# Side-chain preferences of a nanobody against a HEAT repeat protein

The helical face considered here, on a HEAT repeat domain-containing protein from Syntrophomonadaceae, places phenylalanine, leucine and methionine beside acids and amides. A nanobody must cover the nonpolar groups while leaving the polar ones either solvated or paired. All structures and binding effects described here come from computational prediction, not laboratory measurement.

Target sequence: MSKFDFIDGKIDEDQIQLWCEEFFFNMLNLLNAFFSHVDIKDAAERMSLIPFDQLVCDQLQDESEEVRAIASKRIMELAEIEISHLEAYGD

Starting nanobody: EVQLVESGGGLVQPGGSLTLSCAASGFTFSLSIMAWYRQAPGKKRELVAYINVLGATFYMKSVKGRFTISRDNAKNSVYLQMNSLRAEDTAVYYCAAMDLSAMQAYWGQGTLVTVSS

Structure prediction before any mutation:
Amino acid sequence: MSKFDFIDGKIDEDQIQLWCEEFFFNMLNLLNAFFSHVDIKDAAERMSLIPFDQLVCDQLQDESEEVRAIASKRIMELAEIEISHLEAYGD
Amino acid sequence: EVQLVESGGGLVQPGGSLTLSCAASGFTFSLSIMAWYRQAPGKKRELVAYINVLGATFYMKSVKGRFTISRDNAKNSVYLQMNSLRAEDTAVYYCAAMDLSAMQAYWGQGTLVTVSS
Repeated sequence: MSKFDFIDGKIDEDQIQLWCEEFFFNMLNLLNAFFSHVDIKDAAERMSLIPFDQLVCDQLQDESEEVRAIASKRIMELAEIEISHLEAYGD
Repeated sequence: EVQLVESGGGLVQPGGSLTLSCAASGFTFSLSIMAWYRQAPGKKRELVAYINVLGATFYMKSVKGRFTISRDNAKNSVYLQMNSLRAEDTAVYYCAAMDLSAMQAYWGQGTLVTVSS
């Protein structure tokens, strides 16, 4: 059963975006708890080495390739924004 | 059932070396960030080193240059080579995993390292 609603056979990309945002923020909370003693200056490097696209594709393995492709693109955009923010704080 | 089993701890003189090993099972090791933490009596647990899924490493400042973390995905194992040991390195060392696939963290029971004359 798909996690996403389809209207007239079309994917609602806003639902995929919202799912990616929830997944991404849950992952950030887990990372922050796991690395709570580490200097924020290293956070951007840690983030850049996490394979978010692979993780999202694994989570959506029962979905279509189209859903996984959209989710992979959206999660990587979220990661790039967060890495840029962390890099600005680290210097 | 997840297991992280540490080994290699013991008594060593200052300046000596030890290699810690952690054998993992029950989770997707290749999609996990692996870490060594340590806790000395009366102190907070602190991150010593980690190695991500692609093999990049991080070390706390006090151990950088002396300790080396490595992983072997074929053996589901992570290692900590500790050189130039000091009294302040005395602690229980914990293997830890952050399983990115399951979004869960796992902890071993620890292995004691004592650095003493």

Numbering is sequential along each chain and follows no antibody scheme. Each mutant is built on and compared with the reference, the best design so far, which is initially the starting nanobody.

## CDR3 and the nonpolar face

The predicted verdict on p.Met98Phe + p.Leu100Val is that binding worsens. In the reference, binder Met98 lies against target Leu30, Leu31 and Phe34, and binder Leu100 against target Met27 and Leu55. The mutant cannot be placed reliably, and the effect of the rigid ring cannot be separated from that of the shorter valine.

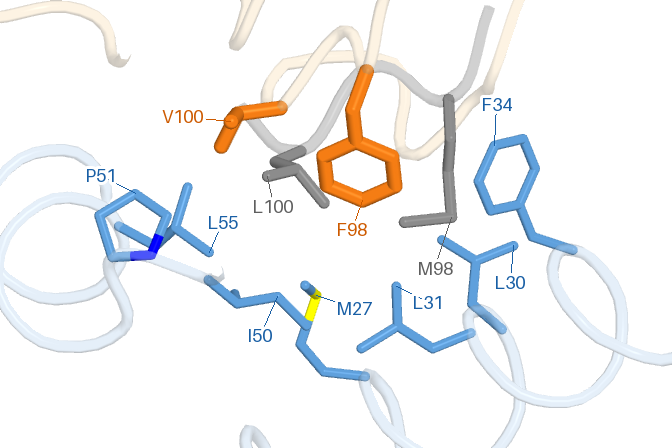
Edits p.Met98Phe + p.Leu100Val, with old side chains gray, new ones orange, and target residues, including Met27, Phe34 and Leu55, blue. Here and below, any dashes link polar atoms that lie close in one sampled model; a bond that most other predictions lack is treated as absent in the text.

With p.Met98Leu, the modelled association seems to improve. Leucine keeps methionine's contacts with target Leu30 and Phe34, although that with target Leu31 lapses. The contacts alone do not explain the gain; a less flexible side chain may pay less entropy on burial. This mutant becomes the reference.

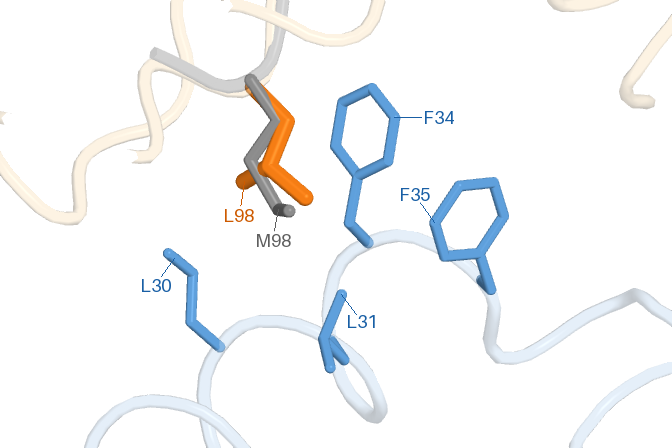
Edit p.Met98Leu among target Leu30, Leu31, Phe34 and Phe35.

When p.Asp99Glu is applied, binding is expected to weaken. Binder Asp99 has no stable partner on the target, and the mutant's placement is uncertain, so contacts offer no explanation. Since the charge is conserved, the added length may disturb CDR3 itself.

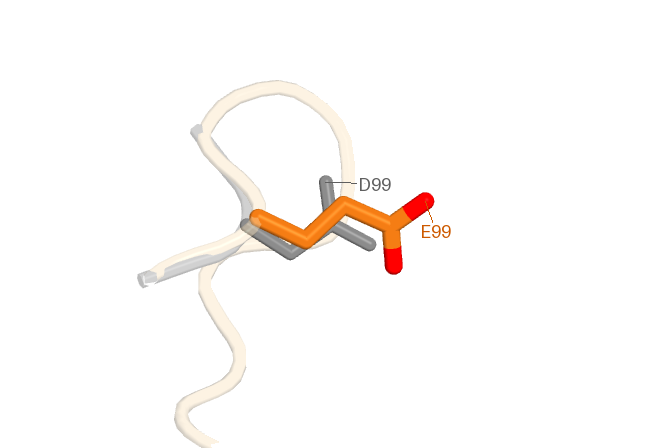
Edit p.Asp99Glu, with no target residue near enough to draw.

Against the target, p.Leu100Val makes for a worse predicted binder. Leucine reaches target Met27 and Leu55, whereas the valine mutant has no dependable bound arrangement. Shorter and branched next to the backbone, valine probably fits this patch poorly, which could also account for the earlier double mutant.

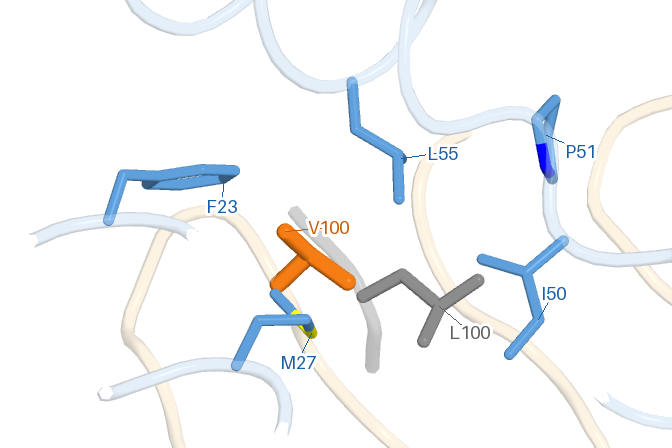
Edit p.Leu100Val near target Met27, Pro51 and Leu55.

For p.Tyr50Val + p.Leu100Ile, the computed verdict is poorer binding. In the reference, Tyr50 of CDR2 rests on target Phe35 and Arg46, and binder Leu100 on target Met27 and Leu55; the mutant's contacts are unresolved. Either the missing aromatic ring or isoleucine's shifted branch could be responsible.

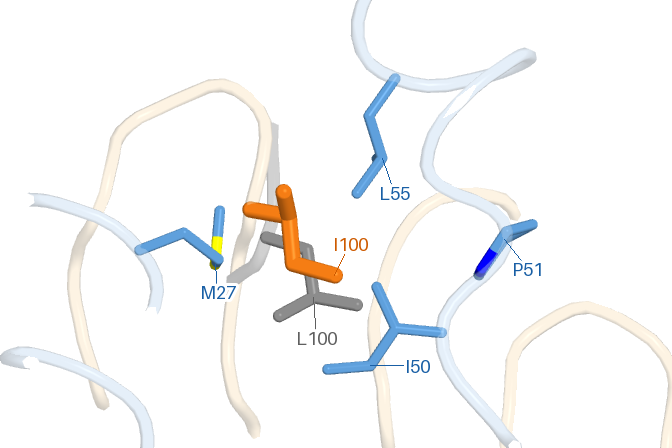
Edit p.Leu100Ile near target Met27, Ile50, Pro51 and Leu55.

With p.Ala35Val + p.Ala105Val, the predicted association seems to deteriorate. Both binder alanines, in CDR1 and CDR3 respectively, touch target Phe34, and the mutant yields no trustworthy complex. At least one position plausibly lacks room for more than a methyl group beside that ring.

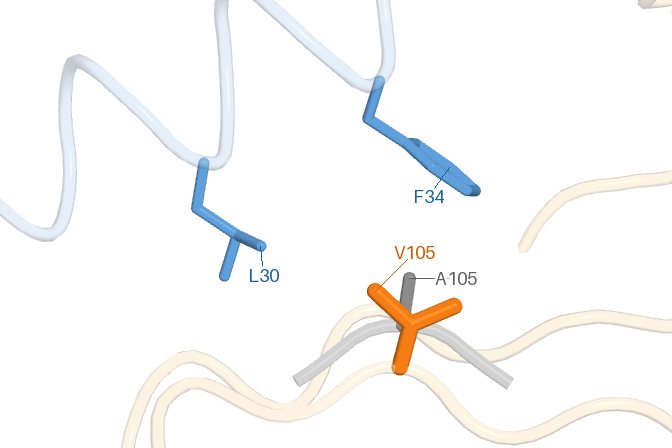
Edit p.Ala105Val beside target Leu30 and Phe34.

When p.Met103Arg is applied, predicted binding should persist roughly unchanged. Methionine covers target Phe23, Asn26 and Met27, while arginine covers target Phe23, Met27 and Leu30. Its aliphatic stem apparently substitutes for methionine, perhaps leaving the charge in water. The reference retains Met103.

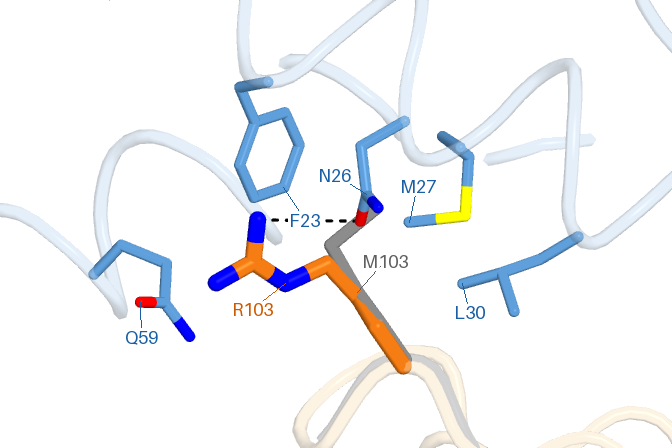
Edit p.Met103Arg with target Phe23, Asn26, Met27 and Leu30.

## CDR2 and its neighbouring loops

Against the target, p.Asn52Ile + p.Met103Trp is predicted to make a worse binder. Binder Asn52 sits against target Leu49, and binder Met103 against target Phe23, Asn26 and Met27. The replacements offer more nonpolar surface, yet no convincing complex emerges. Their shapes may be unsuitable, although neither edit is tested alone.

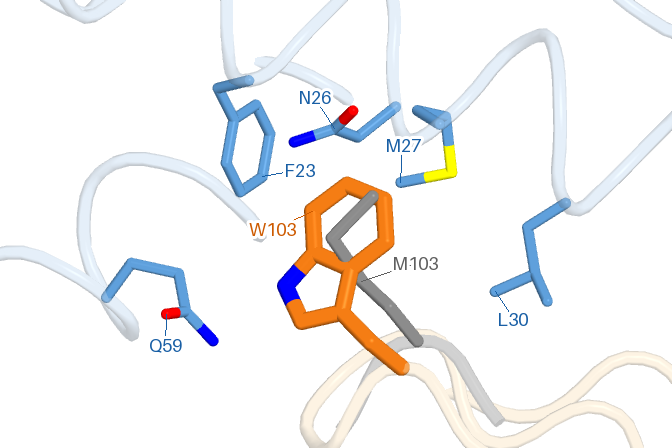
Edit p.Met103Trp with target Phe23, Asn26, Met27 and Leu30.

The modelled verdict on p.Ile33Leu + p.Asn52Asp is weaker binding. The reference sets Ile33 against target Phe35 and Asn52 against target Leu49, while the mutant's position is undetermined. Altered branching beside the ring, or the cost of desolvating a carboxylate beside leucine, might explain the decline.

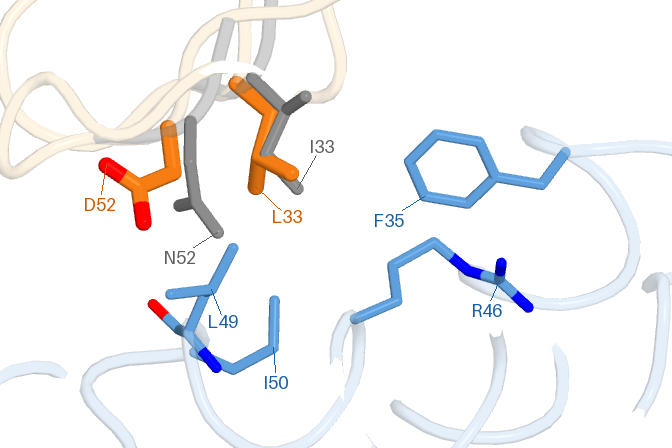
Edits p.Ile33Leu + p.Asn52Asp near target Phe35, Arg46 and Leu49.

With p.Asn52Thr + p.Ala102Val, the computed association seems to deteriorate sharply. Binder Asn52 meets target Leu49, but binder Ala102 has no persistent contact, and the mutant cannot be located with confidence. Both edits introduce β-branching, which could strain the loops, but the contacts do not account for so large a loss.

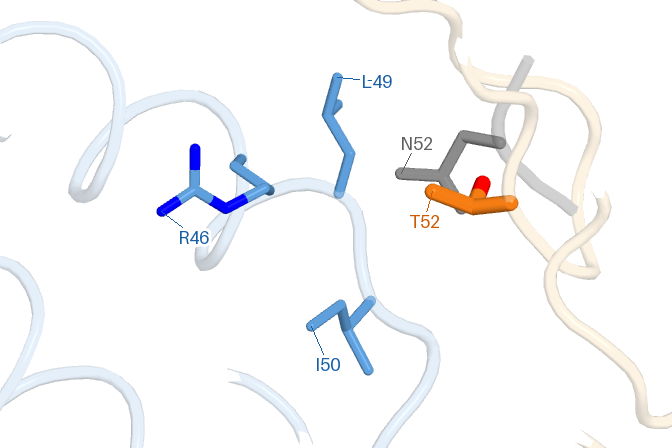
Edit p.Asn52Thr near target Arg46, Leu49 and Ile50.

When p.Ala56Lys is applied, binding is expected to strengthen. Alanine only grazes target Leu49, whereas lysine lies against it and forms a salt bridge with target Glu45. A hydrocarbon stem ending in a positive charge appears well suited to this border between nonpolar and acidic surface. Lys56 joins Leu98 in the reference.

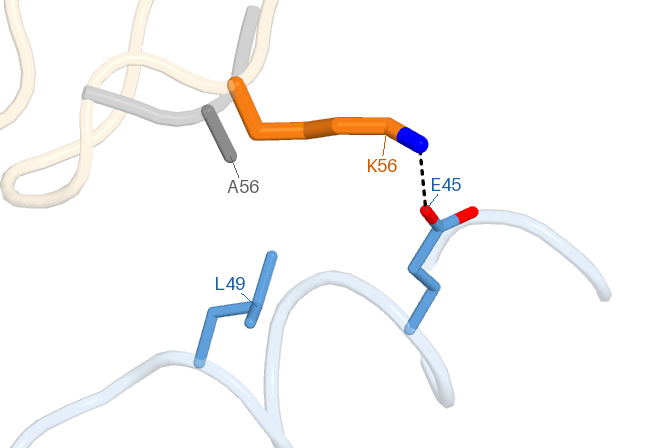
Edit p.Ala56Lys beside target Glu45 and Leu49.

Against the target, p.Tyr50Arg + p.Phe58Leu makes for a far worse predicted binder. In the reference, Tyr50 contacts target Phe35 and Arg46, and binder Phe58 lies along target Asp42 and Glu45. The mutant lacks both rings and has no reliable placement. Repulsion between the new arginine and target Arg46 may compound the lost packing.

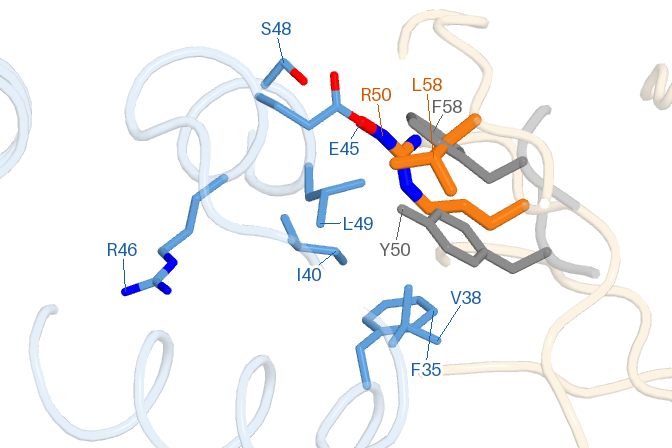
Edits p.Tyr50Arg + p.Phe58Leu with target Phe35, Glu45 and Arg46.

For p.Leu100Asn, in CDR3, the predicted verdict is much weaker binding. Leucine's packing against target Met27 and Leu55 gives way to an uncertain complex. Asparagine is similar in size, but its amide would probably shed water without finding hydrogen-bond partners. Together with the valine result, this suggests that both reach and nonpolar character matter.

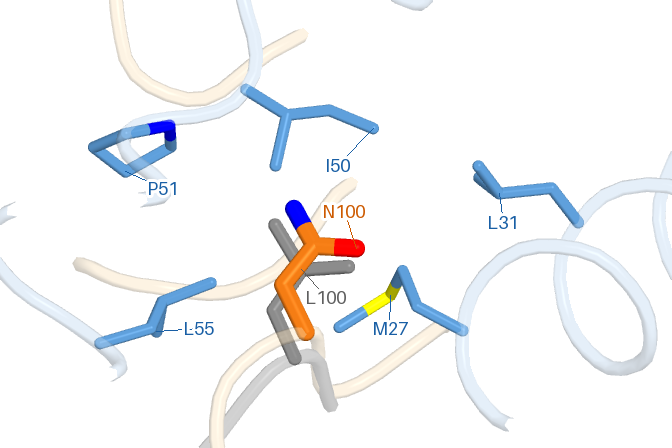
Edit p.Leu100Asn, overlaid on the earlier design's pose, near target Met27, Leu31 and Leu55.

With p.Leu54Tyr + p.Asp99Leu, the modelled association seems to deteriorate severely. Binder Leu54 merely brushes target Leu49, as binder Asp99 does target Leu30, and the mutant's contacts cannot be assigned. Such marginal interactions explain little. A structural role for Asp99 would fit both this result and the glutamate mutant, although the tyrosine may contribute.

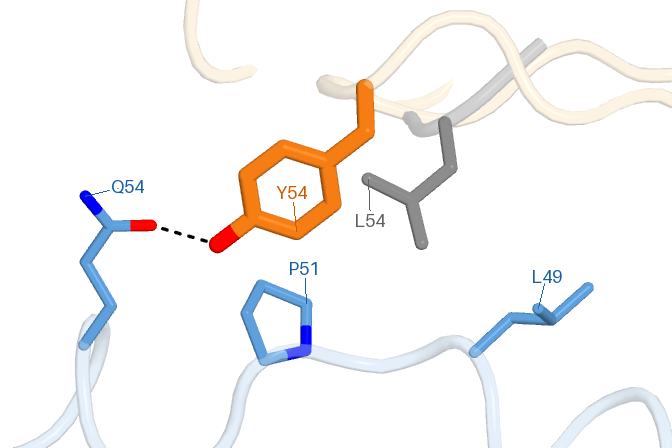
Edit p.Leu54Tyr near target Leu49, Pro51 and Gln54.

## CDR2 at the polar margin

When p.Tyr50Arg + p.Phe58Tyr is applied, predicted binding should weaken greatly. The reference contacts, Tyr50 with target Phe35 and Arg46 and Phe58 with target Asp42 and Glu45, have no dependable counterpart in the mutant. Keeping a ring at binder position 58 brings no rescue, so suspicion falls on Arg50, common to both mutants at this pair of positions.

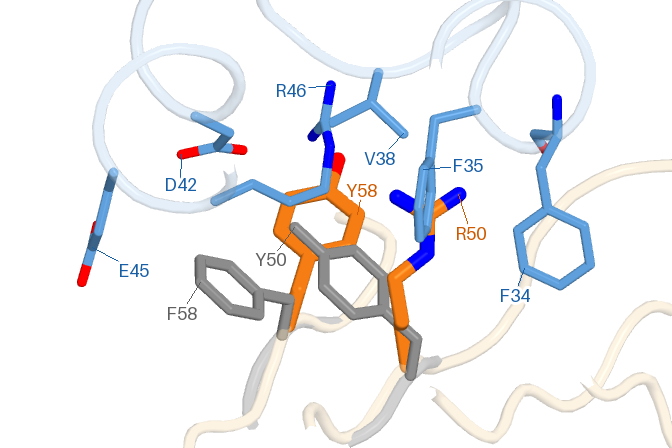
Edits p.Tyr50Arg + p.Phe58Tyr, overlaid on the earlier design's pose, with target Phe35, Asp42, Glu45 and Arg46.

Against the target, p.Leu54Phe + p.Phe58Asp makes for a better predicted binder. Where leucine skimmed target Leu49, binder Phe54 rests on target Pro51 and Gln54. Binder Asp58, however, replaces packing against target Asp42 and Glu45 with a like charge near Glu45.

Elsewhere, binder Leu31 gains contact with target Asp58, and binder Ile33 and Tyr50 with target Leu49, while Tyr50 leaves target Arg46 and binder Lys56 loses its salt bridge. The new packing presumably outweighs the electrostatic cost, although neither edit can be credited alone. Both enter the reference.

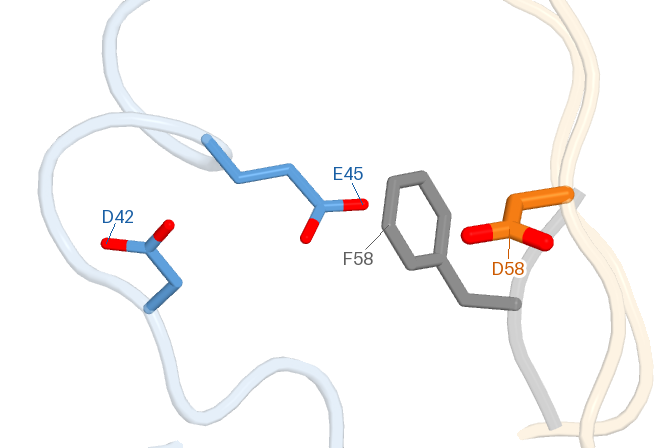
Edit p.Phe58Asp beside target Asp42 and Glu45.

The computed verdict on p.Tyr50Asp is that binding worsens. Tyrosine here contacts target Phe35, Ile40 and Leu49 and hydrogen-bonds to target Glu45; aspartate keeps only Phe35 and adds a salt bridge to target Arg46.

Binder Lys56 regains its bridge to target Glu45, binder Phe54 reaches target Leu49, and binder Asp58 exchanges its acidic neighbour, target Glu45, for target Asp42. Meanwhile, binder Ile33 loses target Leu49, and binder Leu100 loses target Pro51. The ion pairs apparently cannot repay the lost packing, and Tyr50 stays.

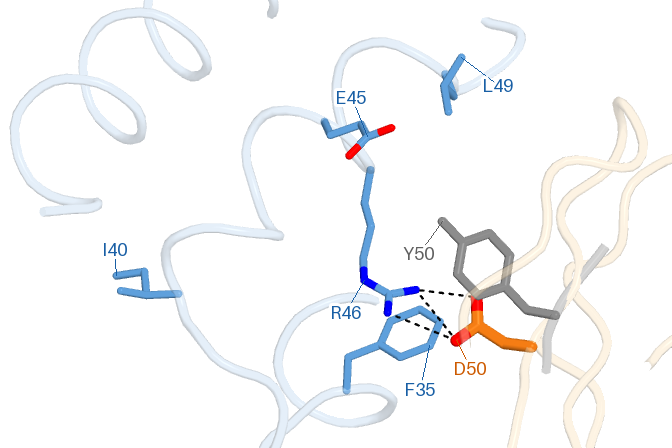
Edit p.Tyr50Asp among target Phe35, Ile40, Glu45, Arg46 and Leu49.

With p.Asn52Ser + p.Phe54Glu, the predicted association seems to improve. Serine, like the asparagine in this reference, makes only glancing contact with target Leu49. Glutamate trades the ring's packing against target Pro51 and Gln54 for a hydrogen bond to that glutamine. A polar partner may suit this margin, though the smaller serine could also help. Both edits are carried forward.

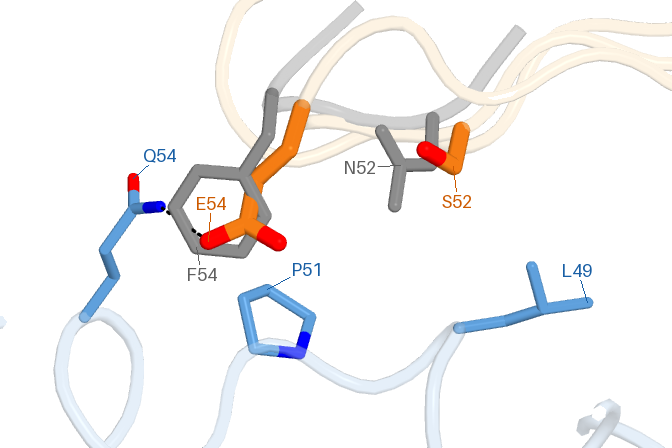
Edits p.Asn52Ser + p.Phe54Glu near target Leu49, Pro51 and Gln54.

## The interface as a whole

The best design overall carries p.Asn52Ser + p.Leu54Glu + p.Ala56Lys + p.Phe58Asp + p.Met98Leu. It is predicted to bind far better than the start, with a confidently modelled interface.

Final nanobody: EVQLVESGGGLVQPGGSLTLSCAASGFTFSLSIMAWYRQAPGKKRELVAYISVEGKTDYMKSVKGRFTISRDNAKNSVYLQMNSLRAEDTAVYYCAALDLSAMQAYWGQGTLVTVSS

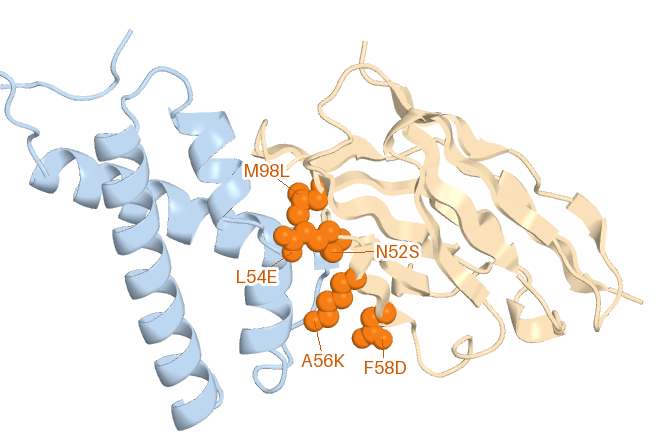
The final complex, with the target pale blue, the binder pale orange and side chains that differ from the start as orange spheres.

The predictions favor a closely fitted nonpolar core. Binder Ala35, Ala96, Leu98 and Ala105 surround target Phe34, whose backbone hydrogen-bonds to framework Tyr37, while binder Ile33, Leu47 and Tyr50 cover target Phe35. Leucine is preferred at binder positions 98 and 100, the latter meeting target Met27, Pro51 and Leu55. Binder position 103 accepts a long, flexible chain, whether methionine or arginine.

Around this core, the predictions favor polar partners: binder Lys56 for target Glu45 and Ser48, binder Glu54 for target Gln54, and binder Ser101 for target Asp58 and Gln59. Support for binder Ser52, Glu54 and Asp58 comes only from paired edits, and the last remains near a like charge.

On the same computed evidence, a binder should avoid charge in place of Tyr50, a shorter or polar residue in place of Leu100, joint enlargement of Ala35 and Ala105, and replacement of Asp99, which appears to matter despite scarcely meeting the target.